# Mutating a minibinder against ComFB

The target is the bacterial competence protein ComFB.

Target sequence: MAQKKYEVAGVPLENIRNRNELRVIKLMPQVLAEHLDYHPSYLDIQDIYALTLNNLSPRYRQQGTIILSEPVRDAEIIRELRNSVNRVELAPTEREEG

Starting binder sequence: SELARLAARARRAAEKLEGLAKELVSKFSDEEARNLKNQADIVHAVAANTLEDVEEGSKDPTLVSDLETAIALMEKVKSRIEKALQ

Co-folded model of the target and the binder:
């Protein structure tokens, strides 16, 4: 019942989605540790996460074929995380309050 | 290696944050204490993730010792800050 959330036509999709999400979650701390004097808010962390995932997703769709055996490489995820941290640090959502 | 670099950085960062927590935690505003706790969470996550990778691979005892030390320091820092914020 709860397991059908990541399934279409009997095909499980959780491994593809969860793999990318968990990999971003695993790699984000080491990228943030490169910027320890940066103090991201809860919103900034969410923005970094979402922006990184969005920049990874267009790659799968643009290939035009199903590639089942080759996940996104750690180096690409780290690069997109660094880009996302830099962008959010320069233009944080929290500043709108200030 | 990459794992050795991460372990050394995690250990050094953990020692720096422990030092800050010992000197100044009673003098921090709540926001400053939360920032230090969040930094400790980040270093803890780096150390824990790196330890998983080391244990799945070489199991180098020097790296394991450095990473376990960083984890323990960050758990102590987070606990101290959590008590101060209560």
């Amino acid at each position: 019942m709860a397991q059908k959330k990541y399934e279409v036509a009997g095909v499980p999709l959780e491994n593809i989605r969860n793999r990318n999400e968990l990999r971003v979650i695993k790699l984000m701390p080491q990228v943030l540790a490169e910027h320890l004097d940066y103090h991201p808010s809860y919103l900034d962390i969410q923005d970094i996460y979402a922006l990184t995932l969005n920049n990874l997703s267009p790659r799968y769709r643009q290939q035009g074929t199903i590639i089942l055996s080759e996940p996104v490489r750690d180096a690409e995820i780290i690069r997109e995380l660094r880009n996302s941290v830099n962008r959010v640090e320069l233009a944080p959502t929290e500043r709108e309050e200030g | 290696s990459e794992l050795a670099r991460l372990a050394a950085r995690a250990r050094r960062a953990a020692e720096k944050l422990e030092g800050l927590a010992k000197e100044l935690v009673s003098k921090f505003s709540d926001e400053e204490a939360r920032n230090l706790k969040n930094q400790a969470d980040i270093v803890h996550a780096v150390a824990a993730n790196t330890l998983e990778d080391v244990e799945e691979g070489s199991k180098d005892p020097t790296l394991v010792s450095d990473l376990e030390t960083a984890i323990a320091l960050m758990e102590k820092v987070k606990s101290r800050i959590e008590k101060a914020l209560q």

All structures here are computed, and every effect on binding is judged from those models rather than measured.

## p.Ile42Val/p.Ala45Ser/p.Val46Pro/p.Asp53Thr

With these four mutations, predicted binding is far weaker, and the mutant has no reliable placement on the target. In the starting binder, Ile42, Ala45 and Val46 of helix 2 gather around the target's Pro29, while Asp53 forms a salt bridge to target Lys26. Proline within a helix is an obvious suspect, but shrinking Ile42 or removing the charge could also matter. The starting design stays.

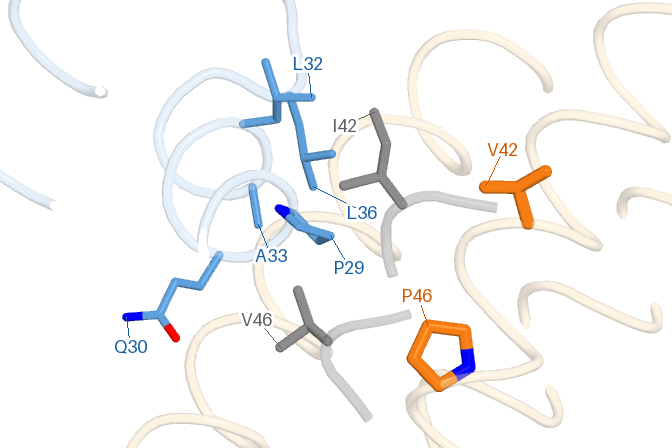
p.Ile42Val and p.Val46Pro overlaid on the earlier pose near target Pro29, Gln30, Leu32, Ala33 and Leu36, with old side chains gray, new ones orange and target residues blue. These views use one predicted model apiece and draw its polar contacts as dashes; the discussion ignores those that don't recur across predictions.

## p.Gln39Arg/p.Ile42Val

This pair also ranks far worse and is dropped. Binder Gln39 normally hydrogen-bonds to the backbone of target Leu36, and Ile42 covers a hydrophobic patch made of target Pro29, Leu32 and Ala33. Valine, one carbon shorter, may underfill that patch, though with no trustworthy model of the complex we cannot separate its effect from the arginine's.

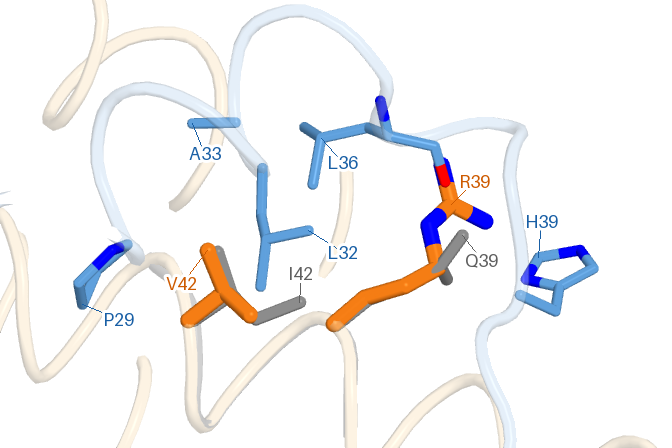
p.Gln39Arg and p.Ile42Val superposed on the earlier pose, with target Pro29, Leu32, Ala33, Leu36 and His39.

## p.Asn35Leu

This mutant comes out ahead in the prediction and becomes the best design so far. Leucine lies against target His39, as the asparagine did. The contacts change elsewhere: binder Leu6 leaves target Gln30, while in helix 3 Leu73 meets target Ala33 and Arg80 gains a salt bridge to target Asp37. The benefit may therefore come from a small shift that engages helix 3.

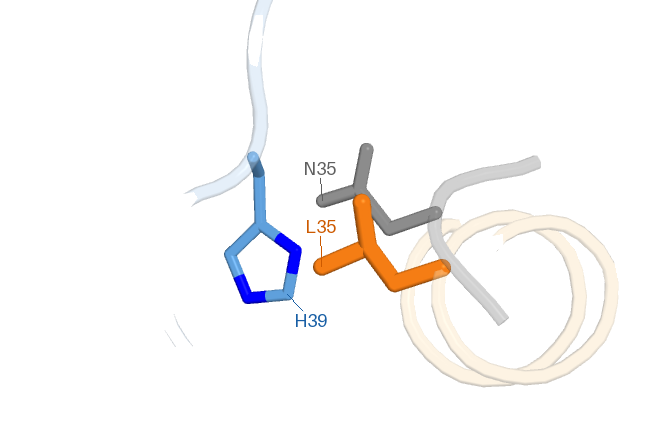
p.Asn35Leu beside target His39.

## p.Ile42Thr/p.Asn49His

Predicted binding is much weaker, with no dependable docking, and neither mutation is kept. Threonine would bring a hydroxyl to the nonpolar patch that binder Ile42 covers. Binder Asn49 rests on target Lys26 and hydrogen-bonds to its backbone, a geometry that a histidine ring may not reproduce. Either could account for the loss.

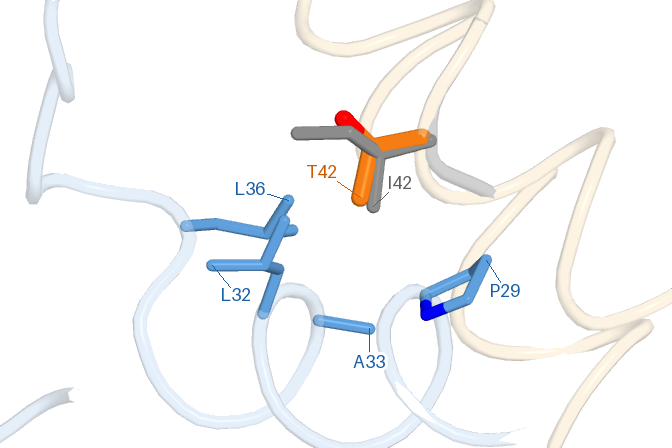
p.Ile42Thr placed on the earlier pose, facing target Pro29, Leu32, Ala33 and Leu36.

## p.Ala45Gln/p.Leu73Ile

The mutant is inferior by the score and is set aside. Binder Gln45 still contacts target Pro29, as alanine did, but Ile73 only grazes target Ala33, where leucine packed against it. Branching nearer the backbone may cost position 73 some reach, and the larger, polar glutamine may suit the proline ring less well.

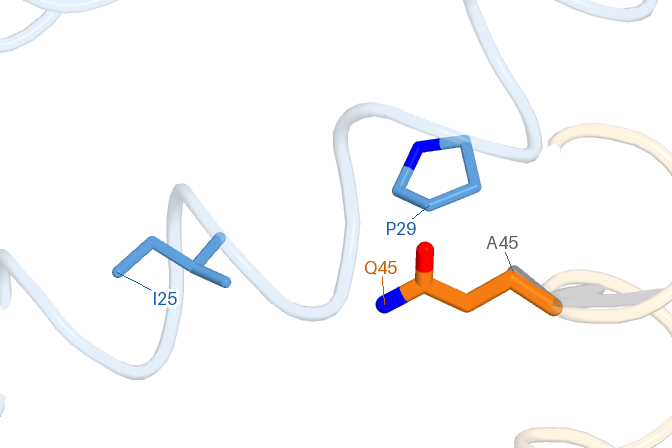
p.Ala45Gln next to target Ile25 and Pro29.

## p.Ile42Leu/p.Val77His

These mutations are predicted to be very harmful, leaving the binding mode unresolved, so both are discarded. Leucine keeps the size and hydrophobicity of binder Ile42 but changes its shape, which might matter against target Pro29, Leu32 and Ala33. However, binder Val77 only brushes target Leu36, and a bulkier, polar histidine there could also be responsible.

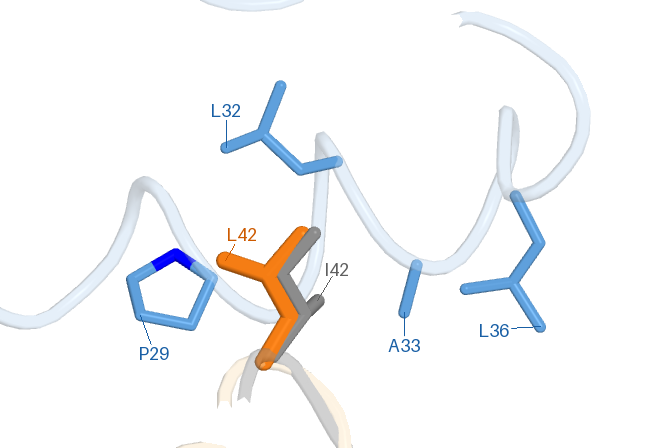
p.Ile42Leu overlaid on the earlier pose, among target Pro29, Leu32, Ala33 and Leu36.

## p.Ala45Glu

On its own, this mutation ranks far worse, and it is not kept. The methyl group of binder Ala45 sits against target Pro29, and with glutamate the model no longer settles on a convincing complex. Since glutamine, of similar size, still docked, the likely problem is burying a negative charge against a nonpolar ring.

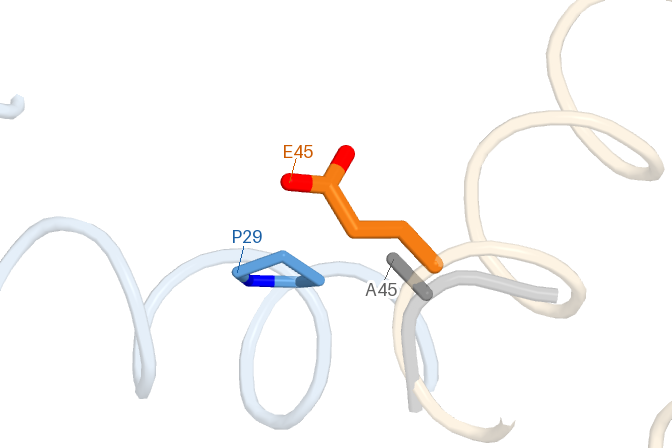
p.Ala45Glu with target Pro29.

## p.Asn38Gln/p.Val46Phe

Predicted binding is stronger, and this becomes the best design so far. Binder Asn38 had no consistent partner, whereas glutamine, one methylene longer, reaches target Pro40 and hydrogen-bonds to its backbone. Phe46 keeps the valine's contacts with target Pro29 and Gln30 but offers a broad aromatic face, which often pairs well with proline. Binder Gln39 also picks up target His39, and Val77 packs on target Leu36 as Val43 lets go of it. Either mutation, or both, could supply the gain.

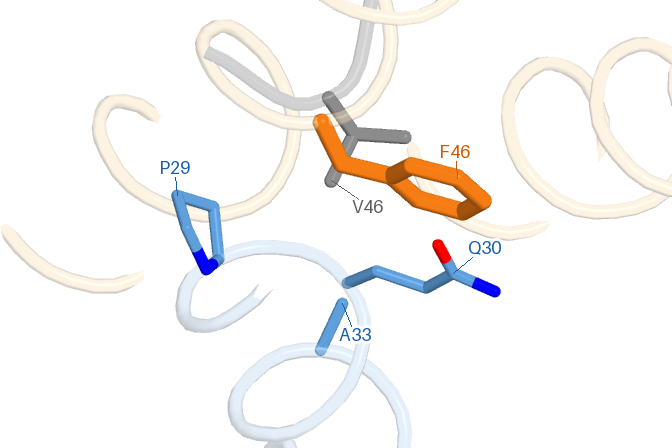
p.Val46Phe by target Pro29, Gln30 and Ala33.

## p.Gln38Leu/p.Gln39Tyr/p.Glu52Tyr/p.Arg80Ile

This mutant falls far behind in the prediction, finds no credible pose and is dropped. Binder Leu38 cannot make the side-chain hydrogen bond to target Pro40, and Ile80 cannot pair with target Asp37. Tyrosines replace binder Gln39, which lay against target Leu36 and His39, and Glu52, which was only marginally near target Lys26. Losing polar partners along the target's loop is a plausible cause.

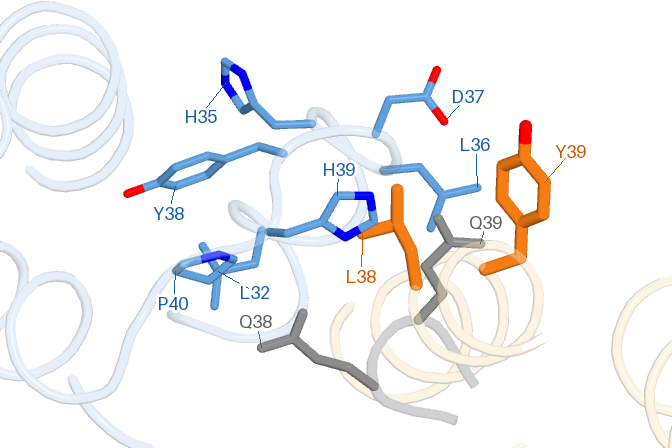
p.Gln39Tyr and p.Gln38Leu superposed on the earlier pose, with target Leu32 and the stretch from His35 to Pro40.

## p.Arg5Ala/p.Ala13Leu/p.Leu35Asn/p.Leu73Lys

Together these are predicted to be helpful, and all four carry forward in the best design so far. Binder Lys73 keeps the leucine's packing on target Ala33 and adds a hydrogen bond to its backbone, a natural use of a long aliphatic chain with an amino tip. Position 35 returns to asparagine and still touches target His39, so leucine is dispensable in this setting. Binder Val43 regains target Leu36, while Gln39 loses target His39.

Binder positions 5 and 13, in helix 1, have no lasting target contact before or after, so any effect is presumably indirect. The lysine is the most visible explanation, but it is not tested alone.

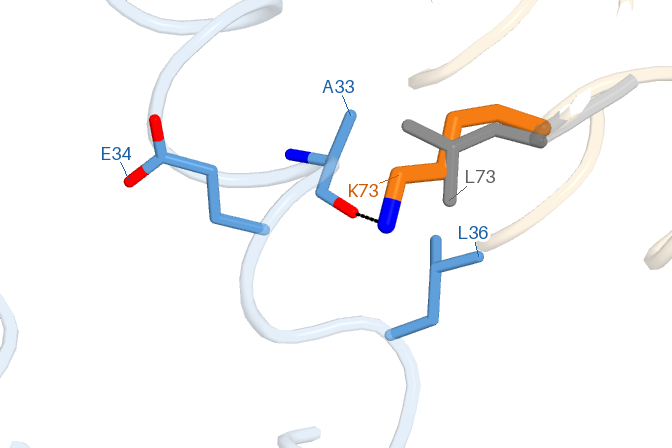
p.Leu73Lys near target Ala33, Glu34 and Leu36.

## p.Gln38Trp/p.Phe46Asn/p.Asn49Glu/p.Arg80Met

By the score this mutant is far inferior, with no well-defined interface, and it goes no further. It replaces binder Gln38 and Asn49, which hydrogen-bond to the backbone at target Pro40 and Lys26; glutamate cannot normally donate such a bond. It also removes the aromatic ring over target Pro29 and the salt bridge to target Asp37. Too much changes to single out one cause.

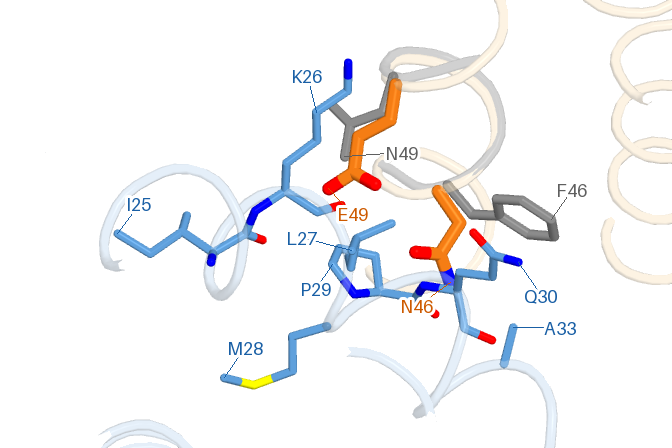
p.Phe46Asn and p.Asn49Glu placed on the earlier pose, with target Ile25 through Gln30 and Ala33.

## p.Asn35Leu/p.Gln39Arg/p.Asp53Glu/p.Lys73Phe

The combination ranks worse and is not adopted, despite some attractive contacts. Binder Arg39 gives up target Leu36 but hydrogen-bonds to the backbone of target Leu32, Ala33, His35 and Tyr38, and leans on target His39, which Leu35 also touches. Binder Phe73 spreads over target Ala33, Glu34 and Leu36 but lacks the lysine's hydrogen bond. Meanwhile binder Glu53 fails to keep the salt bridge to target Lys26, and Val43 loses target Leu36.

These losses may outweigh the additions. Arginine at binder position 39 can evidently dock, which casts more suspicion on p.Ile42Val in their earlier pairing, although the background differs.

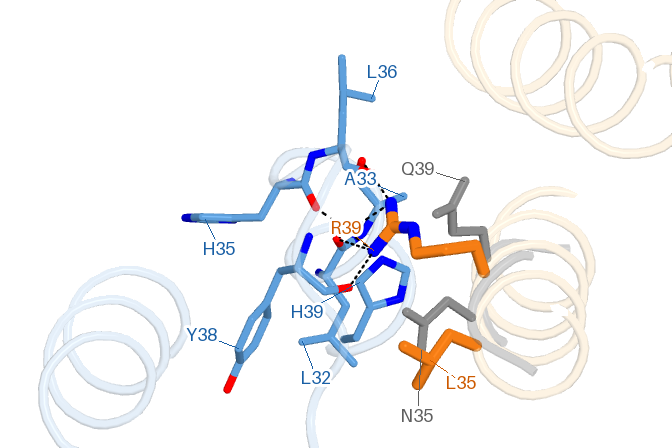
p.Gln39Arg and p.Asn35Leu with target Leu32, Ala33, His35, Leu36, Tyr38 and His39.

## p.Asn35Trp/p.Phe46Leu

Here predicted binding is weaker, and the best design so far stands. Binder Trp35 contacts target His39 just as asparagine did, gaining no new partner. Leu46 retains target Gln30 but loses Pro29, which seems the likelier cost. A close, presumably repulsive approach between binder Asp60 and target Asp74 disappears too, without rescuing the mutant.

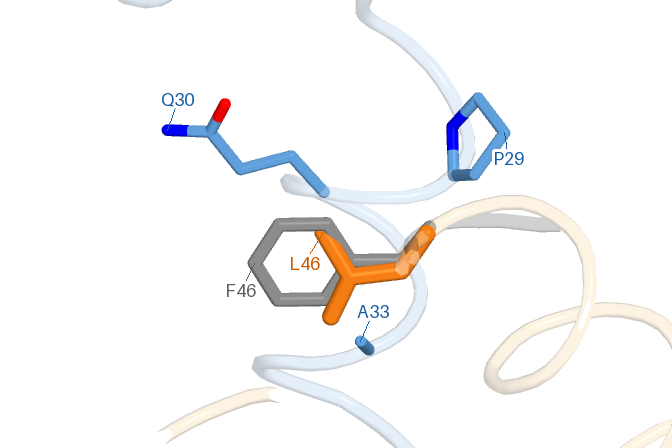
p.Phe46Leu beside target Pro29, Gln30 and Ala33.

## p.Gln39His

This mutation is predicted to be harmless but brings no clear gain, so glutamine stays. The binder's new histidine still packs on target Leu36, and trades the hydrogen bond to that residue's backbone for bonds to the backbone of target Tyr38 and to target His39. Binder Arg80 now bonds to the target's Leu36 backbone. The loop appears to accept different polar arrangements about equally well.

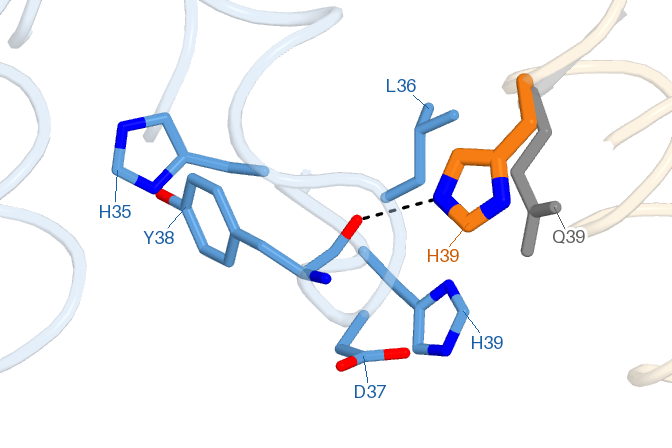
p.Gln39His alongside the target segment from His35 to His39.

## p.Gly19Ala/p.Thr69Ser

The mutant ranks about level with the best design so far and is not taken up. Neither binder position, 19 in helix 1 or 69 in helix 3, holds a persistent contact with the target before or after. Alanine generally favors a helix more than glycine does, but no benefit shows in this pair.

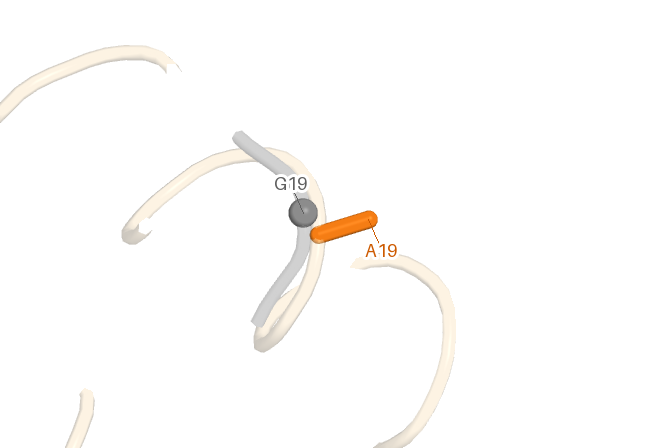
p.Gly19Ala, with no target residue close enough to be drawn.

## p.Val43Glu/p.Ala45Asp/p.Phe46Trp/p.Asn49Lys

In the prediction this set comes out far behind, with its position on the target uncertain, and it is rejected. Acids replace binder Val43 and Ala45, which face the nonpolar target residues Leu36 and Pro29; the aspartate echoes the result with p.Ala45Glu. Binder Trp46 may also crowd target Pro29, and Lys49 would put a positive charge by target Lys26.

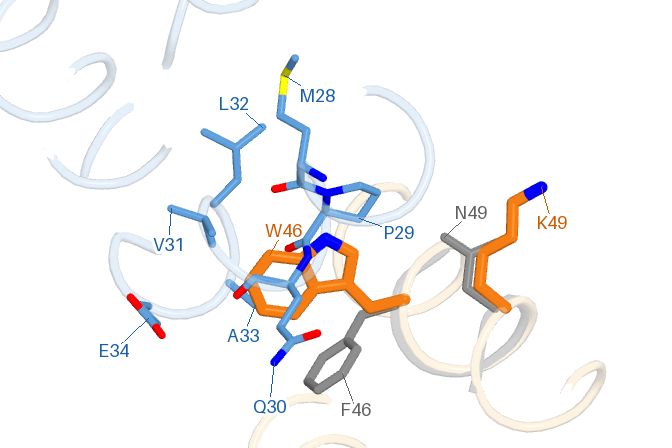
p.Phe46Trp and p.Asn49Lys overlaid on the earlier pose, against the target stretch from Met28 to Glu34.

## p.Gln38Leu/p.Ile42Trp/p.Phe46Leu/p.Arg80Tyr

Predicted binding is far weaker, no reliable complex emerges, and the mutations are discarded. Tryptophan is probably too large for the spot binder Ile42 occupies against target Pro29, Leu32 and Ala33. The mutant also gives up binder Phe46, the Gln38 hydrogen bond to target Pro40 and the Arg80 salt bridge to target Asp37, so the blame may be shared.

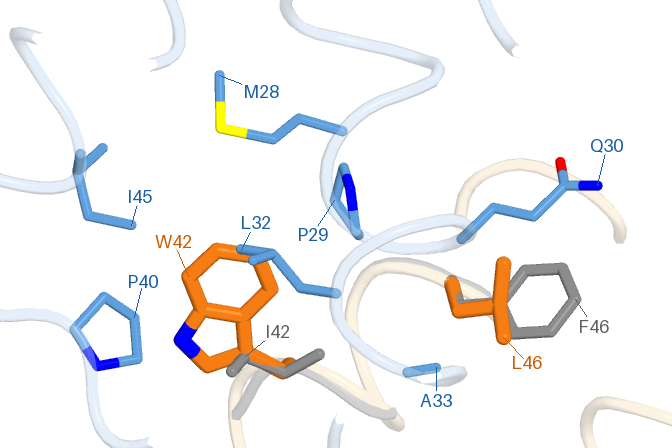
p.Ile42Trp and p.Phe46Leu superposed on the earlier pose, with target residues including Pro29, Gln30, Leu32 and Ala33.

## The best design: p.Arg5Ala/p.Ala13Leu/p.Asn38Gln/p.Val46Phe/p.Leu73Lys

Final binder sequence: SELAALAARARRLAEKLEGLAKELVSKFSDEEARNLKQQADIVHAFAANTLEDVEEGSKDPTLVSDLETAIAKMEKVKSRIEKALQ

The overall best design differs from the start by these five mutations, p.Asn35Leu having been reversed along the way. Its predicted binding is far stronger than the starting design's, and its interface is modelled with confidence.

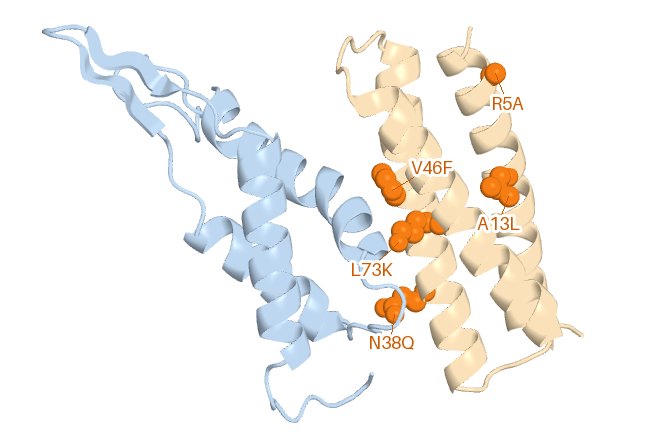
The whole final complex, with the target pale blue, the binder pale orange and the side chains that differ from the start as orange spheres.

## What ComFB wants from a binder

The predictions favor a close-fitting nonpolar face on binder helix 2, covering target Pro29, Leu32, Ala33 and Leu36. That means isoleucine at binder position 42, valine at 43, a small alanine at 45 and phenylalanine at 46. Every mutant that replaces Ile42 loses its defined pose, although each carries other mutations too.

Around this core, the models favor polar side chains that reach the target's backbone: binder Gln38 to Pro40, Gln39 to Leu36, Asn49 to Lys26 and Lys73 to Ala33. Histidine serves about as well at binder position 39, and either asparagine or leucine at 35 can lie against target His39. Salt bridges flank the site, from binder Asp53 to target Lys26 and from binder Arg80 to target Asp37. Binder Asp60 remains near the like-charged target Asp74, and is never mutated.

The clearest thing to avoid is an acid at binder position 45, where glutamate alone is predicted to be very harmful. On the less direct evidence of combined mutations, the predictions also disfavor reshaping Ile42, putting proline in helix 2, uncovering target Pro29, and trading the flanking hydrogen bonds and salt bridges for hydrophobic bulk.